Interviewer: The target is an MIT domain-containing protein from Asticcacaulis: MVDQAVNAYNEGIDAEENGRYADACSRYRYAADRFESAIYSLVGQPMQTEEQREGVKAYAEHLQENVDSAKANAREVCGKS

The starting binder is a nanobody, with both chains numbered sequentially: QVQLVESGGGSVQAGGSLRLSCAASGKISRIRTMGWFRQAPGKEREGVAALSLSDGSTYYADSVKGRFTVSLDNAKNTVYLQMNSLKPEDTALYYCAASRRFSRNGLDPSDYNYWGQGTQVTVSA

A model of the two together, with the target as the first chain:
């Protein structure tokens, strides 16, 4: 999930830099979706220790930042098609 | 629009230490990777160290592993390069760079969107 999201995000950047805005739009939206799916999968796992819970929380916050960034990029390019 | 300002360069003797700083401003929320590059006179720019802002992963050129450490201060939007055990061959103009991409290598300058002005590091024998 995260590897797919990262690859799509970077493909979106490449497409945007080459003026392929429709492709960039699609890639950023897919990246946001895969990052969101990773968050849901992560927080659904049974974690029994406080150390595990803190680690999951920190990682989920990083994933959320990636979602927000992908969505912001999408909003910027999806209107240019 | 992201602006990067390097500081902390200077002259030291071999074996010494320096700490470079790179302050980022502007639309920094979309930056995914920050890196340090260097260029000596008559040589091509080379990657030194990089850090992913998303997960904290770090990358180092073989020539600096064990001597240099890249780190981030989120509160100040500042990336540091701690340079220990400096050698004369570390003499160069050091550049901070930032990328909108998640890093694959971290040390490839073609992946970076934004560049600072550079700060000089000079290491005497």
């Amino acid at each position: 999930m995260v590897d797919q999201a990262v690859n799509a995000y970077n493909e979106g950047i490449d497409a945007e830099e080459n003026g392929r805005y429709a492709d960039a739009c699609s890639r950023y939206r897919y990246a946001a979706d895969r990052f969101e799916s990773a968050i849901y999968s992560l927080v659904g796992q049974p974690m029994q220790t406080e150390e595990q819970r803190e680690g999951v929380k920190a990682y989920a916050e990083h994933l959320q930042e990636n979602v927000d960034s992908a969505k912001a990029n999408a909003r910027e390019v999806c209107g240019k098609s | 629009q992201v602006q990067l300002v390097e500081s902390g360069g200077g002259s030291v003797q071999a074996g010494g230490s320096l700490r470079l700083s790179c302050a980022a401003s502007g639309k920094i929320s979309r930056i995914r990777t920050m890196g340090w590059f260097r260029q000596a006179p008559g040589k091509e720019r080379e990657g030194v160290a990089a850090l992913s802002l998303s997960d904290g992963s770090t990358y180092y050129a073989d020539s600096v592993k064990g001597r240099f450490t890249v780190s981030l201060d989120n509160a100040k939007n500042t990336v540091y390069l701690q340079m220990n055990s400096l050698k004369p061959e570390d003499t160069a103009l050091y550049y901070c760079a930032a990328s909108r991409r998640f890093s694959r290598n971290g040390l490839d300058p073609s992946d970076y969107n934004y560049w600072g002005q550079g700060t000089q590091v000079t290491v005497s024998a």

How does it sit?

Designer: Nothing here is measured in a lab; structures and outcomes alike are computed predictions. The binder lies against the target's helices. In CDR1, R30 reaches target A72, N73 and E76, and R32 meets Y9 and N66. In CDR2, S54 makes a backbone hydrogen bond with target H62. In CDR3, R100 and R101 flank target I13, pairing with E16 and with D14 and E17, respectively. Binder F102 rests against V6, Y9, F35 and N66, and binder N113 hydrogen-bonds to E17.

Interviewer: Does F102Q reduce binding?

Designer: Yes, predicted binding falls. Glutamine keeps the backbone hydrogen bond to target N10 but loses F35 and N66. This largely hydrophobic patch probably prefers an aromatic ring.

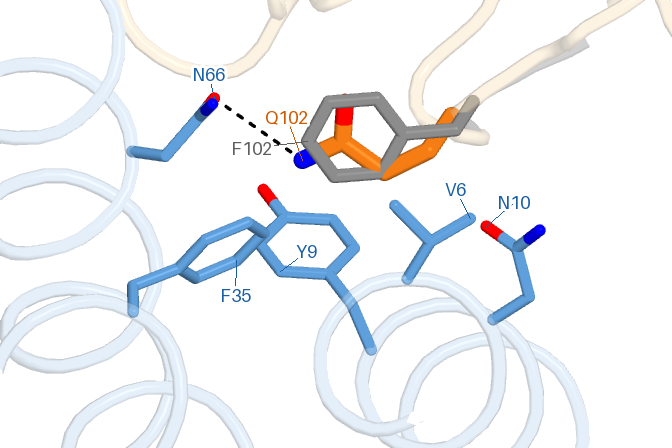
F102Q beside target V6, Y9 and F35, with the old side chain gray, the new orange and target residues blue. Throughout, dashed lines are the polar contacts of just the one model drawn; some don't hold up in repeat predictions, and the text doesn't count them.

Interviewer: Does L53W+S54W+R100Y make the binder stickier?

Designer: No, it is predicted to be about equally sticky. W53 makes no lasting contact, while W54 reaches target V2 and Y59. Y100 gives up target E16 and N73, though binder R30 picks up E16. Gains and losses may cancel.

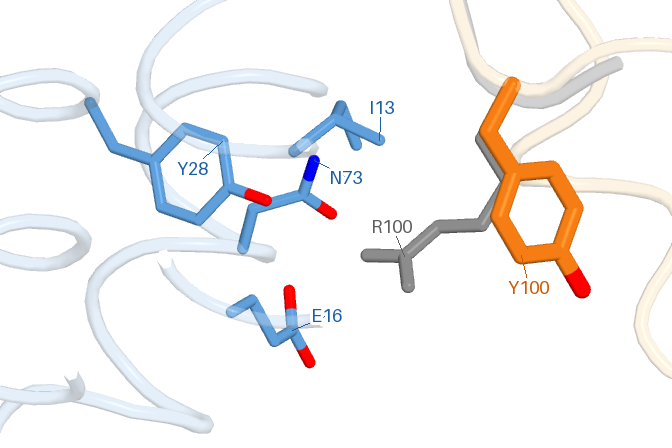
R100Y with target I13, E16 and N73.

Interviewer: How does R30N+R32D+S54T change affinity?

Designer: Predicted affinity drops sharply, and no reliable pose emerges. Both CDR1 arginines disappear, and an aspartate arrives opposite an acidic surface. Charge mismatch is plausible, but no substitution can be singled out.

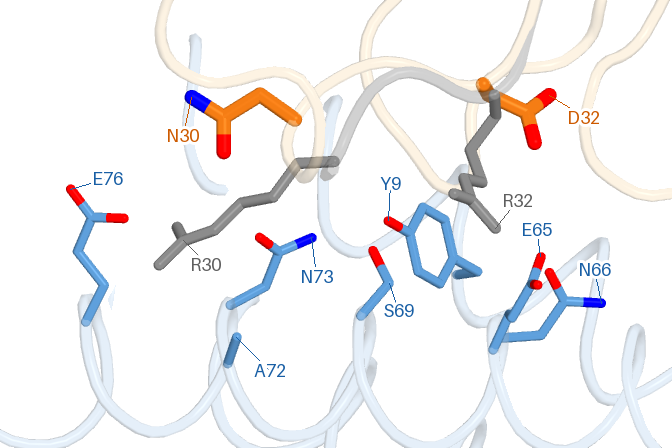
R30N+R32D laid onto the earlier pose, near target Y9, N66 and E76.

Interviewer: Is it correct to say L53K outperforms the starting design?

Designer: Yes, it does in the prediction, and it becomes the current lead. In CDR2, leucine only grazes target H62, whereas K53 makes backbone hydrogen bonds with H62 and N66. Its positive charge may also suit the acidic surroundings.

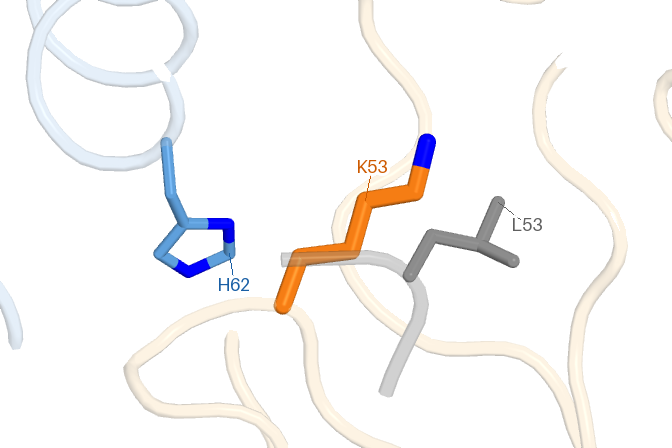
L53K beside target H62.

Interviewer: Does K27H+D55T+R100W outperform the current lead?

Designer: No, it is predicted to underperform badly. H27, in CDR1, loses a salt bridge to target E76, and W100 loses one to E16. T55, in CDR2, only brushes Y59. Binder R30 switches from E76 to E16, so weaker charge pairing overall may be responsible.

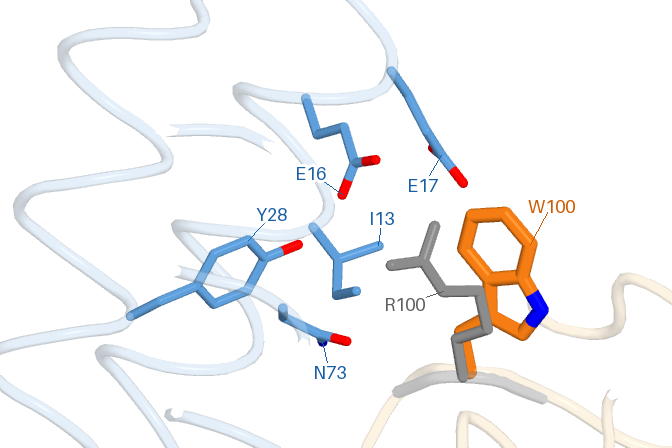
R100W with target I13, E16 and E17.

Interviewer: Should I expect N105D to boost binding?

Designer: No, expect no real change. Neither side chain keeps contact with the target from this CDR3 position, which probably explains why the added negative charge is tolerated.

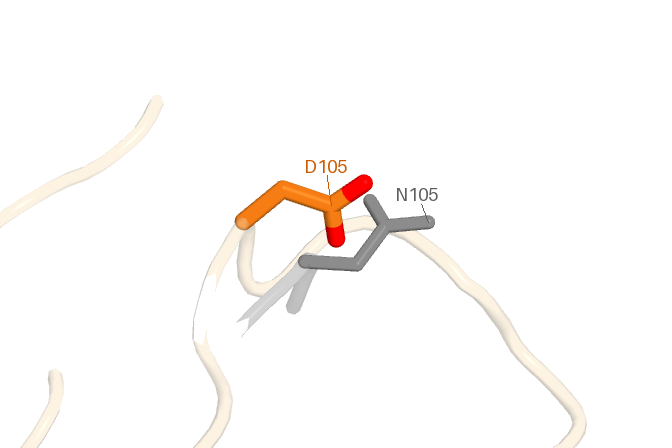
N105D, with no target residue close enough to draw.

Interviewer: Does I31F+S54F reduce binding?

Designer: No, predicted binding increases, and both substitutions enter the current lead. F54 trades the backbone hydrogen bond with target H62 for hydrophobic contact with V2 and V6. Position 31, in CDR1, stays off the target. F54 is the likelier contributor, though the two aren't separated.

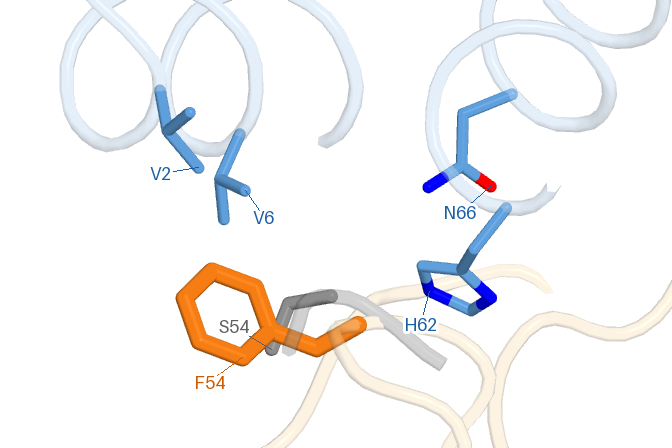
S54F with target V2, V6 and H62.

Interviewer: Does K53N+F102E make the binder stickier?

Designer: No, far less sticky by prediction, with no trustworthy pose. The variant removes a positive charge and puts a carboxylate where the ring meets target V6, Y9 and F35. Burying that charge would probably be costly.

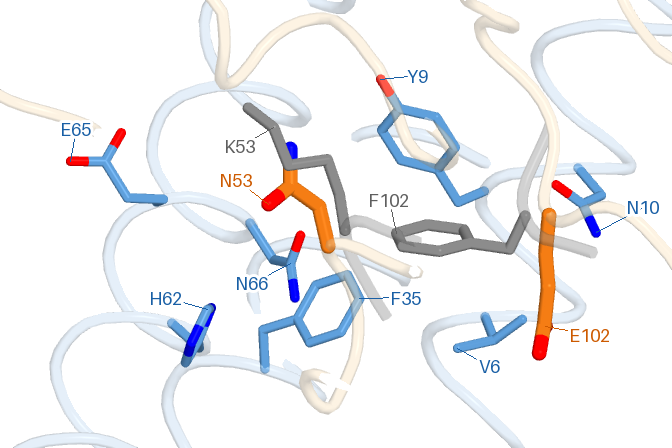
K53N+F102E with target V6, Y9, F35 and N66.

Interviewer: How does R32K+K53L change affinity?

Designer: It is predicted to lower it greatly. K32 keeps target Y9 and N66 and adds S69, but lacks the salt bridge that R32 makes with E65 in this lead. L53 loses the backbone bond to N66, and binder F54 slips off V6. CDR2 may be seated less well.

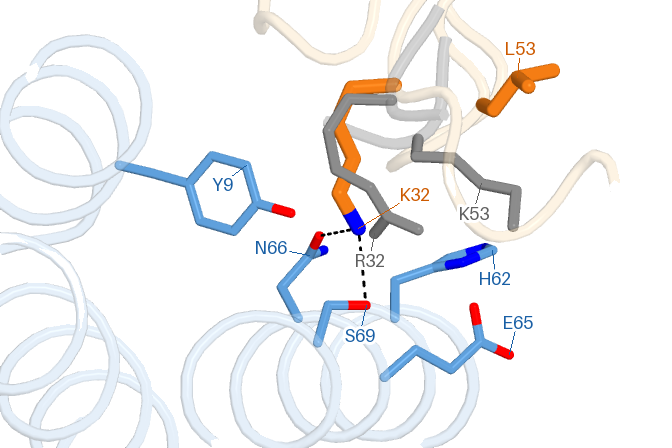
R32K+K53L near target Y9, E65 and N66.

Interviewer: Would it be correct to say F54T+R101S+F102Q beats the current lead?

Designer: No, its predicted binding is far weaker. T54 leaves target V2 and V6, S101 loses the salt bridges to D14 and E17, and Q102 loses F35. New hydrogen bonds to N66 apparently cannot compensate.

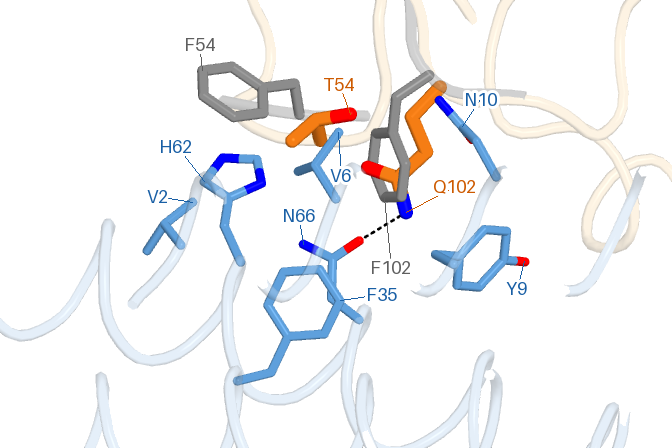
F54T+F102Q with target V2, V6, F35 and N66.

Interviewer: Does S29I+S103V+D108S outperform the current lead?

Designer: Yes, it is predicted to, and all three carry forward. Yet neither I29 in CDR1 nor V103 and S108 in CDR3 holds a target contact. Elsewhere, binder R30 settles against S69 and A72, and F54 against Y59. Altered loop shape or reduced negative charge might help, but the contacts don't establish a cause.

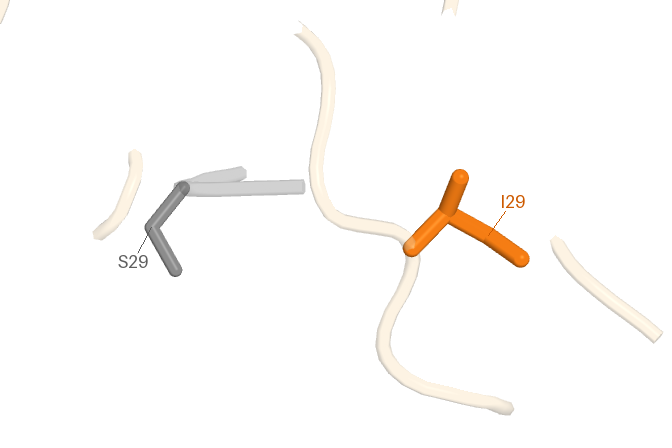
S29I, with the old binder laid onto the new pose and no target residue close enough to draw.

Interviewer: Should I expect F54S+R101V to boost binding?

Designer: No, expect a steep decline, along with a different pose. S54 leaves target V2, V6, F35 and Y59 for H62 and E65. V101 abandons the acidic pair D14 and E17 for Y9 and N66. Losing both attachments may let the binder shift.

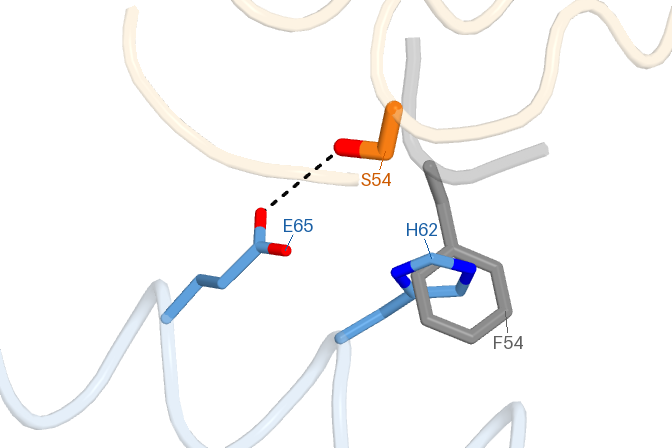
F54S near target H62 and E65, with the old binder laid onto the new pose.

Interviewer: Does K53Y+R100H+F102Y reduce binding?

Designer: Yes, greatly, according to the prediction. Y53 loses the salt bridge that lysine now makes with target E65, and H100 loses the one with E16. Y102 preserves the ring's contacts and adds a hydrogen bond to N66, so the missing charges are the likelier cause.

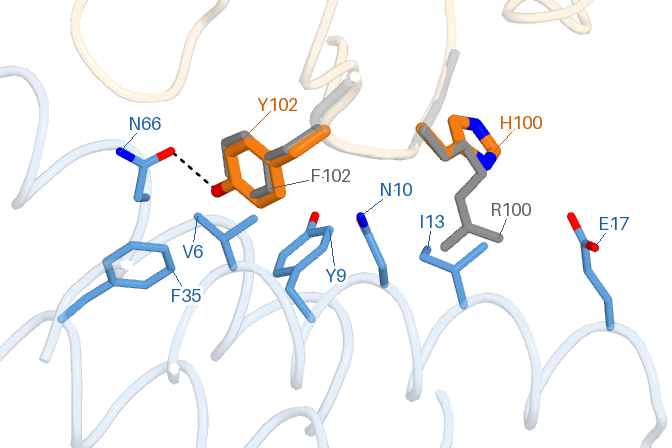
R100H+F102Y with target Y9, I13, F35 and N66.

Interviewer: Does R32N make the binder stickier?

Designer: No, it is modelled as less sticky. The shorter asparagine hydrogen-bonds to target Y9 but misses N66. Binder R30 moves toward E65 and N66, giving up A72, N73 and E76. A long, basic side chain at 32 may keep CDR1 in place.

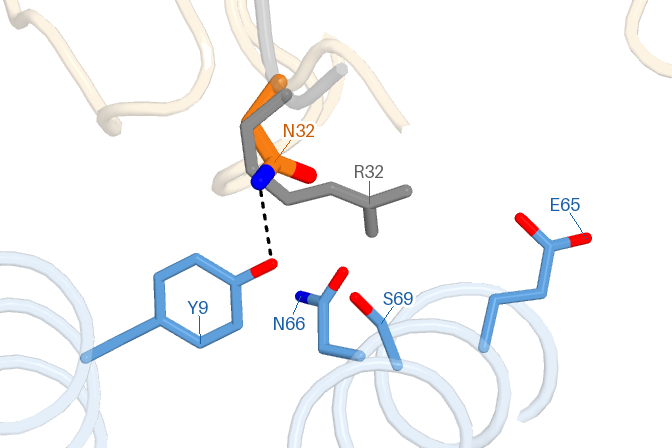
R32N with target Y9, E65 and N66.

Interviewer: How does R30S+R100S+R101N change affinity?

Designer: Predicted affinity plunges, leaving no dependable pose. These arginines supply the salt bridges to target E76, E16, D14 and E17, which short, neutral side chains cannot replace. Their individual shares remain unclear.

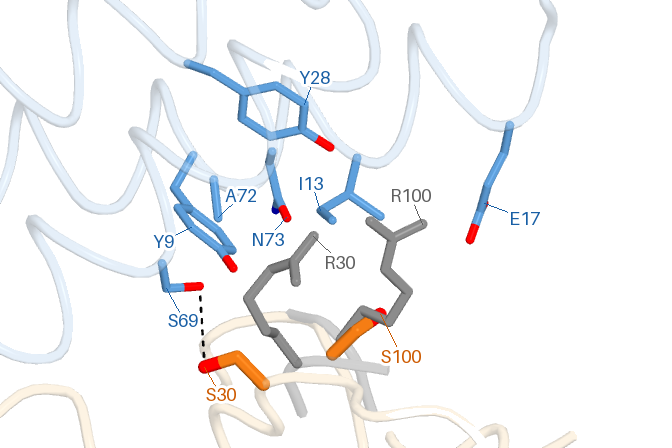
R30S+R100S near target I13, E17, A72 and N73.

Interviewer: Is it correct that R32N+F54S+R101A outperforms the current lead?

Designer: No, it is predicted to underperform. N32 misses target N66, S54 leaves the hydrophobic patch, and A101 loses D14 and E17. The contacts don't explain why the decline is milder than with F54S+R101V, although that variant also changes pose.

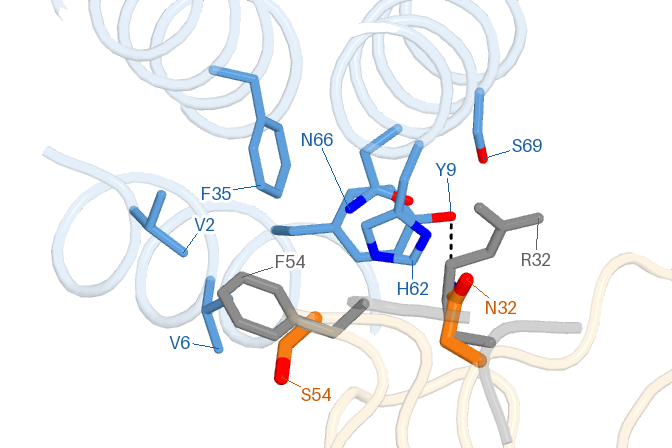
R32N+F54S with target V2, V6, Y9 and N66.

Interviewer: Does R100N outperform the current lead?

Designer: No, predicted binding is weaker. Asparagine still touches target I13 but loses the E16 salt bridge, and binder R30 lets go of E76. Charge here probably helps, although the earlier variant containing R100Y holds level, with R30 covering E16 and W54 adding contacts.

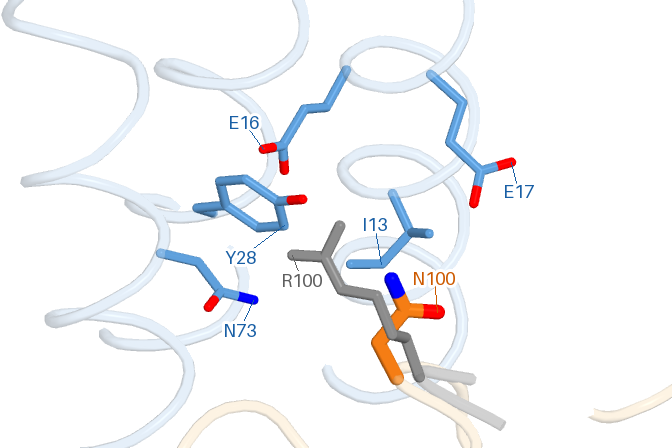
R100N with target I13, E16 and E17.

Interviewer: Should I expect R32K to boost binding?

Designer: No, expect about the same. Lysine, also long and positive, keeps target Y9 and N66 and adds a hydrogen bond to S69. This points toward K53L as the main problem in R32K+K53L, though the background differs.

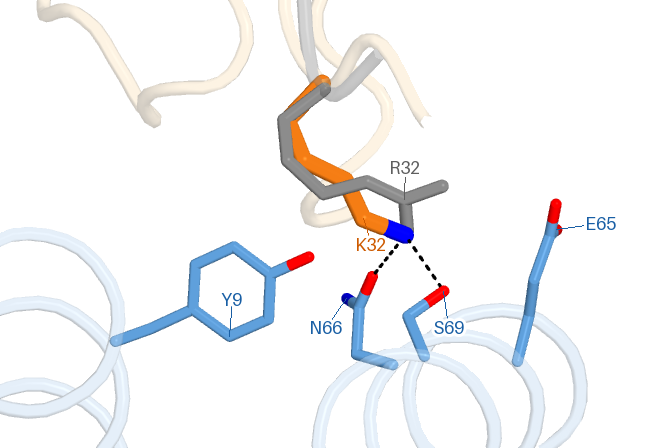
R32K with target Y9, N66 and S69.

Interviewer: Does N113H reduce binding?

Designer: No, predicted binding holds. The starting hydrogen bond to target E17 is already absent in the current lead, and histidine forms no lasting contact from this CDR3 position either.

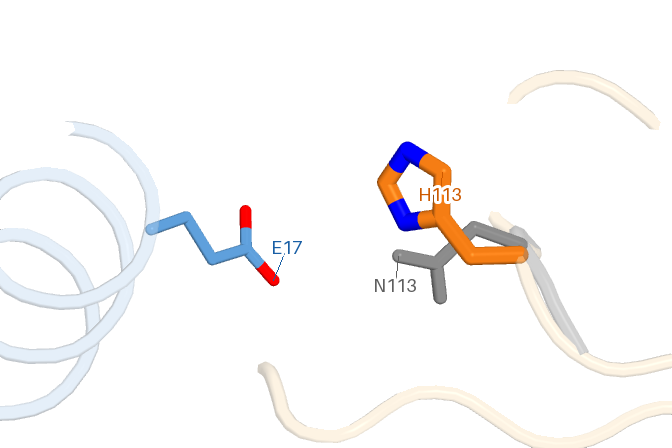
N113H near target E17.

Interviewer: Which design comes out best overall?

Designer: The one carrying S29I+I31F+L53K+S54F+S103V+D108S. It has a confidently modelled interface and is predicted to bind far better than the start: QVQLVESGGGSVQAGGSLRLSCAASGKIIRFRTMGWFRQAPGKEREGVAALSKFDGSTYYADSVKGRFTVSLDNAKNTVYLQMNSLKPEDTALYYCAASRRFVRNGLSPSDYNYWGQGTQVTVSA

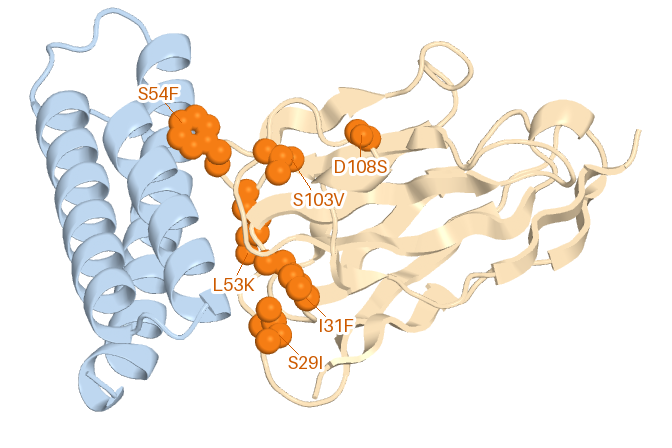
The final complex, with the target pale blue, the binder pale orange and side chains that differ from the start as orange spheres.

Interviewer: What does this target want from a binder?

Designer: The predictions favor aromatic rings in the middle and positive charges around them. Binder F102 covers target V6, Y9 and F35, while F54 extends that coverage to V2 and Y59. Around them, binder R30 pairs with E76, K53 with E65, R100 with E16, and R101 with D14 and E17. Position 32 suits arginine or lysine against target Y9 and N66, while 105 and 113 tolerate the substitutions tried.

The evidence is most direct at 32, 53, 100 and 102, where single substitutions isolate the effect. The predictions argue against replacing either ring with a small or polar side chain, shortening the basic residues to neutral ones, or bringing new negative charges into the interface.